# Mutating a nanobody against 4a-hydroxytetrahydrobiopterin dehydratase

The target is 4a-hydroxytetrahydrobiopterin dehydratase from a Verrucomicrobiales bacterium.

Target sequence: MPVKITDDQLPRLLHDHPGWTVEGGQLARVFVFGSYLDGVEFARRVAIEAEALNHHPDIHIGWRKVTLRVSTHSAMAITTLDFDFVERAGAVWAAFAGS

Starting nanobody, numbered sequentially along the chain: QVQLVESGGGLVQAGGSLRLSCAASGFKSSKYQSYWYRQAPGKEREWVAAIIWDGDYTEYADSVKGRFTISRDNAKNTVYLQMNSLKPEDTAVYYCYVDPRNSYWGQGTQVTVSA

Predicted starting complex, target first:
Amino acid sequence: MPVKITDDQLPRLLHDHPGWTVEGGQLARVFVFGSYLDGVEFARRVAIEAEALNHHPDIHIGWRKVTLRVSTHSAMAITTLDFDFVERAGAVWAAFAGS
Amino acid sequence: QVQLVESGGGLVQAGGSLRLSCAASGFKSSKYQSYWYRQAPGKEREWVAAIIWDGDYTEYADSVKGRFTISRDNAKNTVYLQMNSLKPEDTAVYYCYVDPRNSYWGQGTQVTVSA
């Protein structure tokens, strides 16, 4: 069962996930790429993780930019399930970016 | 061992300009994307700008488009944020972030814009 993240918990969780912000009640992150197709491939790999978790972000693919937004609609809030997604998206990004 | 040091903040009147710097060290590759974020007192952190490693693509939050310019000097491993036409609502601590090895938001650099 997803657990709502409290206002007291949120700053520490965001500190642990650099790059993520809160916009309109959703966790959000902007990723930029050296090519349009790199962004599309990143989005594809993120979508595979979202399917595995059965929890899906909004994925916006723009020119060499991908924006992810996620919240738990059934809870009308950000929950632990959203941060589970953030962890998976982070793993995709780390492997993809090749740093 | 990645280290990011922000500098260049200060107090400026509305309409003024500041240039922030983010010096990065400890990277094994120069091919990394860089971002600026900011956080005002009592507000959530927000993304401001991004630049790819070779400098040929930049993106901005709508609130700063046309006023802020992100750039980088790969020889100095430094990312800049030129902030023009500053407004009181730009008052915040500004943080740089470099993917994927940034383990800290550093202390940031304070920008204060007075009316």

All structures and outcomes here are computed from models of the binding interface, not measured.

Step 1. Q33G+I52W+Y97E+N102T makes predicted binding much weaker, so the starting design remains the parent. In that design, Q33 in CDR1 and I52 in CDR2 both rest against target V32, while Y97 in CDR3 covers target P18 and G19. The mutant has no reliable bound structure, so the damage cannot be traced to any one mutation.

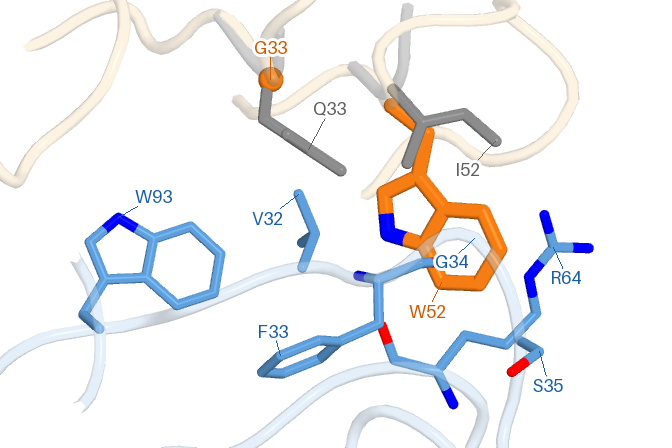
I52W and Q33G overlaid on the parent's pose near target V32, with old side chains gray, new ones orange and target residues blue. In every panel, a dashed line is a polar contact in that particular model; a bond that most other predictions lack is treated as absent in the text.

Step 2. With Y57F+S103G, predicted affinity increases, and this becomes the parent. Losing the hydroxyl at CDR2 position 57 removes a hydrogen bond to the target W63 backbone, but the ring still lies against target V32, W63 and R64. Position 103 has no stable contact either way. Elsewhere, binder K31 and Q33 gain hydrogen bonds to the backbones of target S99 and V32, respectively, which may contribute.

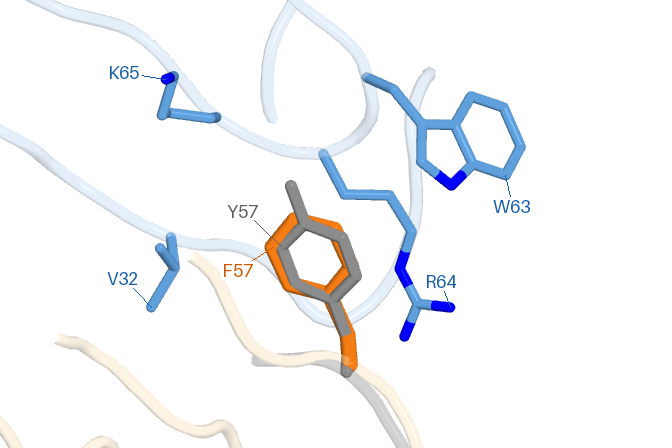
Y57F beside target V32, W63 and R64.

Step 3. K31D+P100G is computed to be unfavorable. CDR1 position 31 loses its backbone hydrogen bond with target S99, and framework R45 loses its bond to the target W20 backbone. Position 100, in CDR3, only grazes the target's C-terminal tail as either proline or glycine, so nothing obvious compensates.

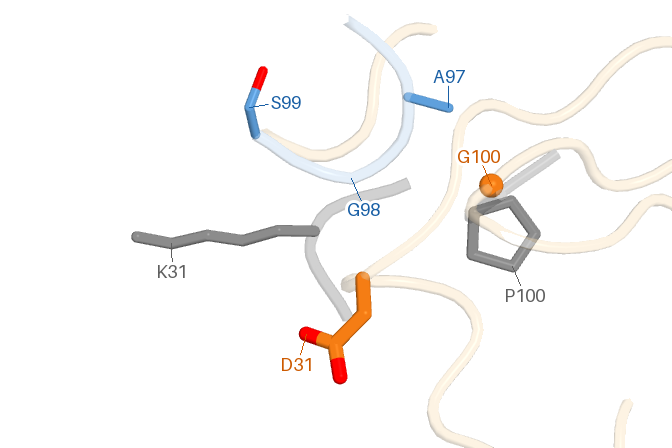
P100G and K31D near target A97, G98 and S99.

Step 4. Computed binding goes down sharply with Y32I+Y35V+I52L+D56E. In the parent, Y35 and I52 touch target V32, and D56 forms a salt bridge with target R64. Shrinking Y35 could leave a gap beside that valine, but the mutant cannot be placed on the target with enough certainty to tell.

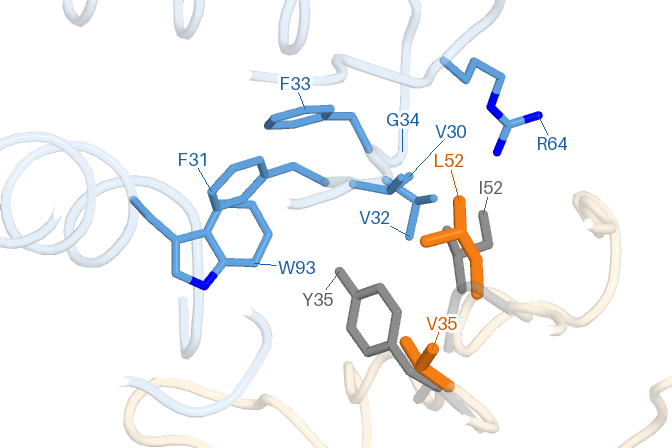
I52L and Y35V around target V30, V32 and F33.

Step 5. K31D alone is expected to be a much weaker binder. It reverses the charge of the residue that bonds to target S99, and no convincing complex emerges. That bond uses only backbone atoms, so the parent's contacts do not explain why the side chain matters so much.

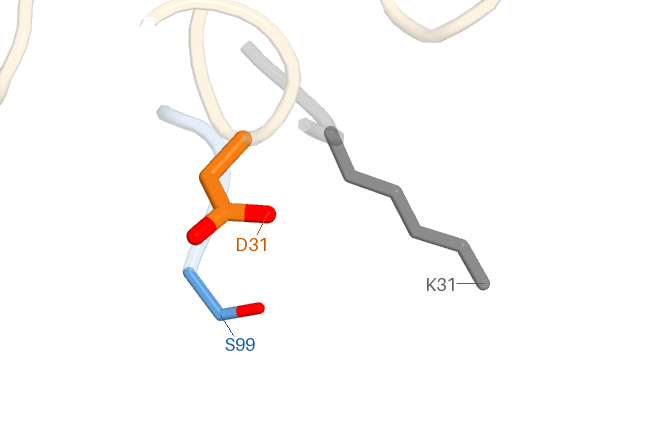
K31D next to target S99.

Step 6. Y97G+D99Y decreases predicted affinity. Glycine gives up the contact with target P18 and G19, and the new tyrosine at CDR3 position 99 takes over that patch. The trade costs D99's salt bridge to target R29 and K31's bond to target S99. New contacts from binder P100 and R101 to the target helix apparently fall short of repaying this.

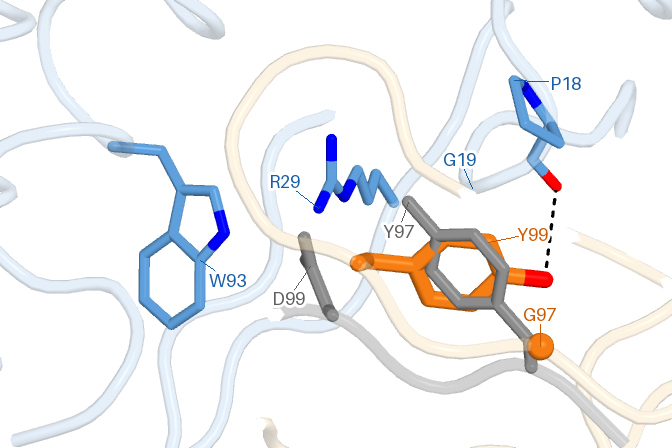
D99Y and Y97G among target P18, G19, R29 and W93.

Step 7. For Q33N, predicted binding is weaker. The shorter amide keeps its hydrogen bond to the target V32 backbone but no longer reaches target W93, and binder R45 loses its bond to target W20. These losses seem to outweigh new contacts from binder I52 to target F33 and G34, and from binder Y32 to target G98.

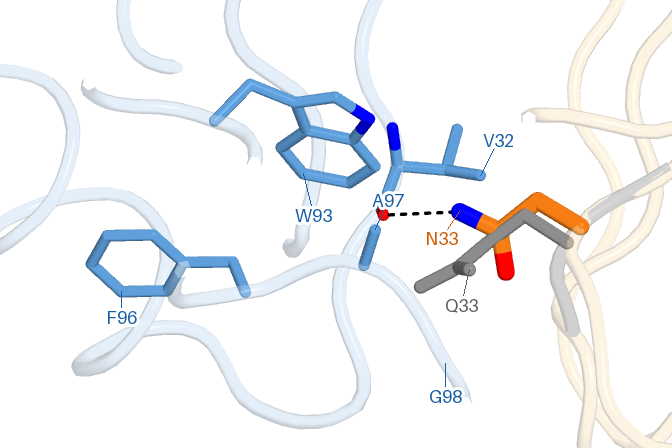
Q33N with target V32 and W93.

Step 8. P100M is computed to be unfavorable. Methionine settles against target S99, which proline only brushed, but binder Q33 loses its hydrogen bond to the target V32 backbone. Extra contact with the end of a chain may be poor payment for a bond to a strand.

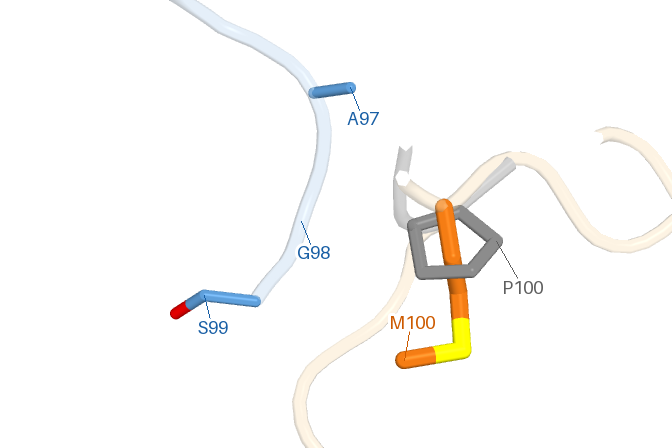
P100M alongside target A97, G98 and S99.

Step 9. With Q33I, predicted affinity decreases steeply. Isoleucine still touches target V32 and W93, but its hydrocarbon side chain cannot hydrogen bond to the V32 backbone. Binder I52 also loses contact with that valine. This suggests that position 33 needs a polar group as well as a good fit.

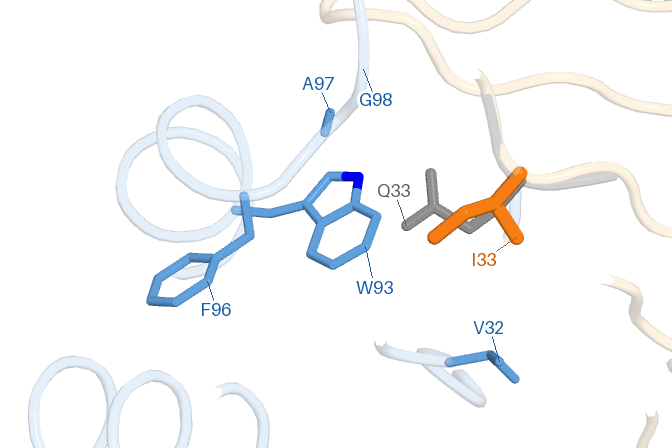
Q33I near target V32 and W93.

Step 10. Computed binding goes down for Y97W+D99N. Tryptophan covers target P18 and G19 and extends to R29, while asparagine preserves the contacts with target W93. Being neutral, however, it cannot keep the salt bridge to R29. Both that bridge and binder K31's bond to target S99 disappear, as in step 6, so either loss could matter.

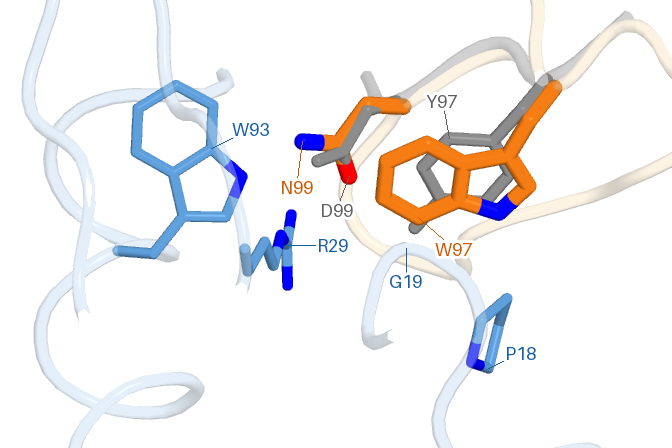
Y97W and D99N with target P18, G19, R29 and W93.

Step 11. S29N+K31E is expected to be a far weaker binder. In CDR1, position 29 loses its faint contact with target S99, and position 31 loses its backbone bond to the same residue. The salt bridge from binder D56 to target R64 also breaks, suggesting a disturbance beyond the mutated loop.

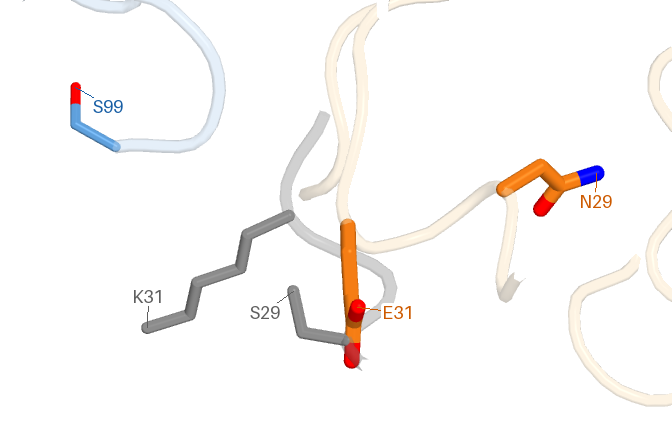
K31E and S29N near target S99.

Step 12. Y35I makes predicted binding much weaker, and no dependable binding arrangement is found. The parent's tyrosine lies against target V32. Together with the valine in step 4, this suggests that a smaller, branched side chain cannot stand in for the broad ring here.

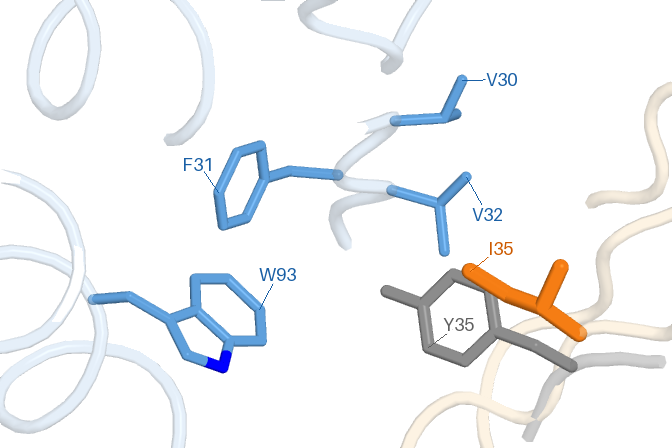
Y35I beside target V30, F31, V32 and W93.

Step 13. K31D+Q33N+S34A+P100G is computed to be favorable and becomes the parent. The G100 backbone now hydrogen bonds to target W93, while binder D99 loses its own bond to that residue. N33 keeps the bond to target V32, binder I52 adds target F33 and G34, and binder Y97 bonds to target R29. Neither D31 nor A34 makes a stable contact. Three of these mutations were unfavorable in steps 3, 5 and 7, so context matters. The loops may settle differently when all four are present, but S34A is never tested alone and cannot take the credit.

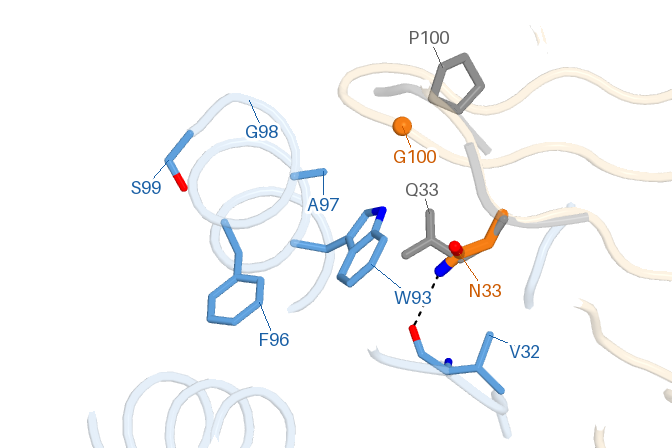
Q33N and P100G with target V32, W93 and residues F96 to S99.

Step 14. Computed binding goes up with S30N+I52L, and both mutations carry forward. Leucine touches target V32, F33 and G34 just as isoleucine did, and position 30 makes no lasting contact before or after. Framework W47 and W105 gain contacts with target K65 and T21, respectively. The nanobody may sit more snugly, though either mutation could be responsible.

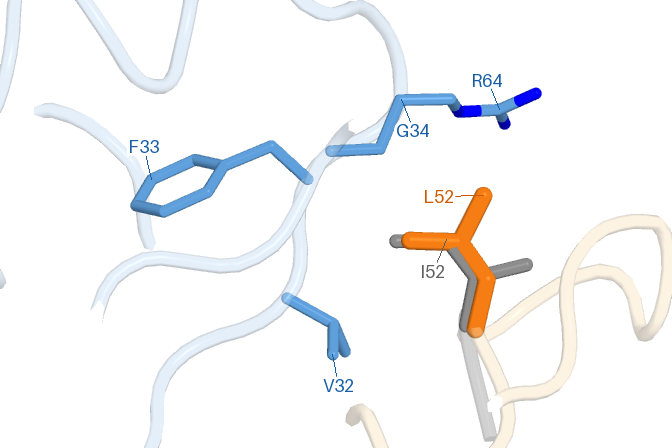
I52L against target V32, F33 and G34.

Step 15. D31T+N33Y+G100F+G103Y greatly decreases predicted affinity. In the current parent, D31 hydrogen bonds to target S99, N33 to target V32 and G100 to target W93, while G103 skims target P18. Three new aromatic rings could crowd these sites, but without a trustworthy model of the mutant complex that remains a guess.

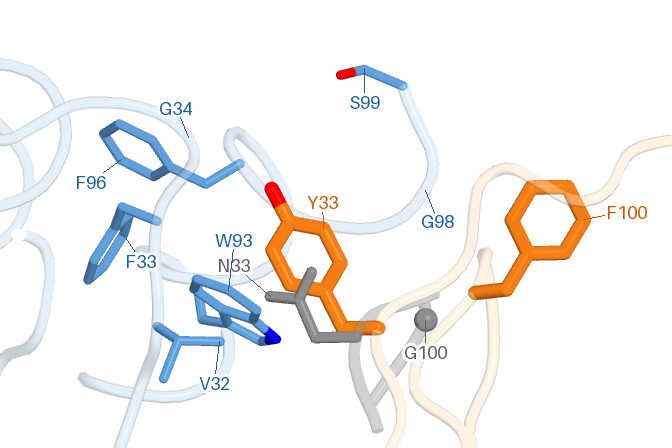
N33Y and G100F near target V32, W93 and F96.

Step 16. F57V+R101H is computed to be strongly unfavorable and yields no well-defined complex. Valine removes the ring that spans target V32, W63 and R64. Since R101 has only glancing contact with target A94 and the tail, the lost ring is the likelier cause, although the two mutations are not separated.

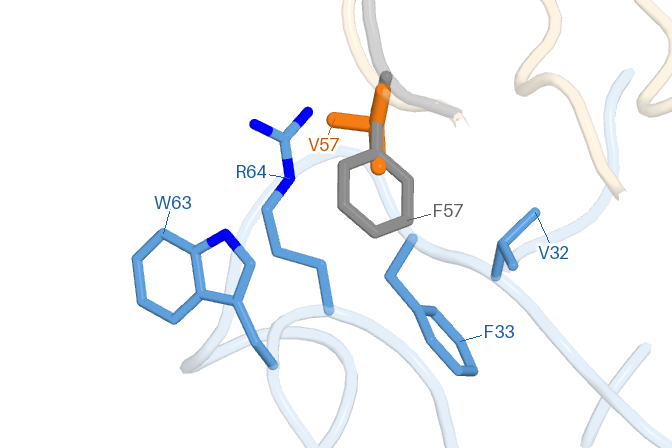
F57V overlaid on the parent's pose beside target V32, W63 and R64.

Step 17. With Y97F, predicted binding is stronger, and the mutation is kept. The ring stays on target P18 and G19 while hydrogen bonds to the P18 backbone and target R29 vanish. The contacts alone do not explain the gain. One possibility is that those bonds did not repay the cost of taking the hydroxyl out of water.

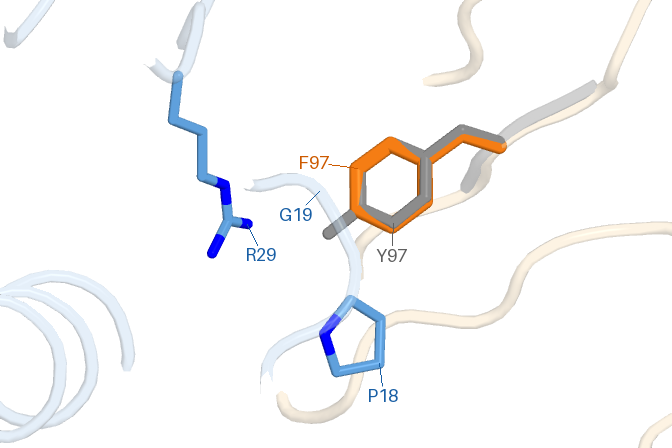
Y97F beside target P18, G19 and R29.

The best design is the product of step 17, carrying S30N+K31D+Q33N+S34A+I52L+Y57F+Y97F+P100G+S103G. Its interface is confidently modelled, and it is expected to be a much stronger binder than the starting nanobody.

Final sequence: QVQLVESGGGLVQAGGSLRLSCAASGFKSNDYNAYWYRQAPGKEREWVAAILWDGDFTEYADSVKGRFTISRDNAKNTVYLQMNSLKPEDTAVYYCFVDGRNGYWGQGTQVTVSA

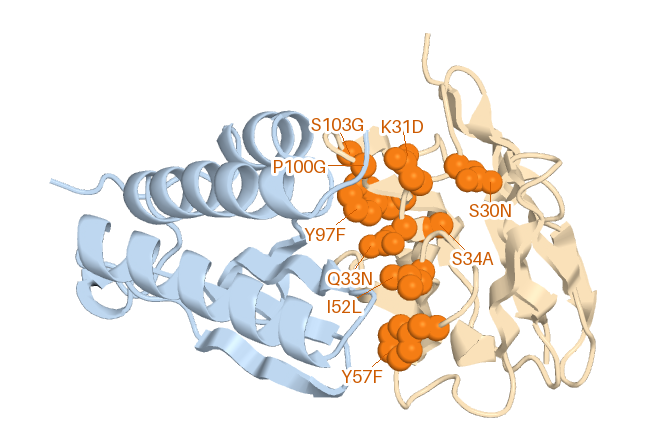
The final complex, with the target pale blue, the binder pale orange and side chains that differ from the start as orange spheres.

The predictions favor a binder that surrounds target V32. That means aromatic rings at binder positions 35 and 57, an aliphatic side chain such as leucine at 52, and an amide at 33 to hydrogen bond with the target backbone.

Beyond that center, they favor phenylalanine at binder position 97 over target P18 and G19, and aspartate at 99 to pair with target R29. Framework W47 and W105 add packing on the target's strands. Binder G100 and D31 bond to target W93 and S99, but are favored only alongside the other CDR1 changes.

The models argue against small branched residues at 35 and probably 57, a purely hydrophobic side chain at 33, and probably also bulk at 100 or loss of the charge at 99. The tyrosine hydroxyls at 57 and 97 appear dispensable as long as the rings stay.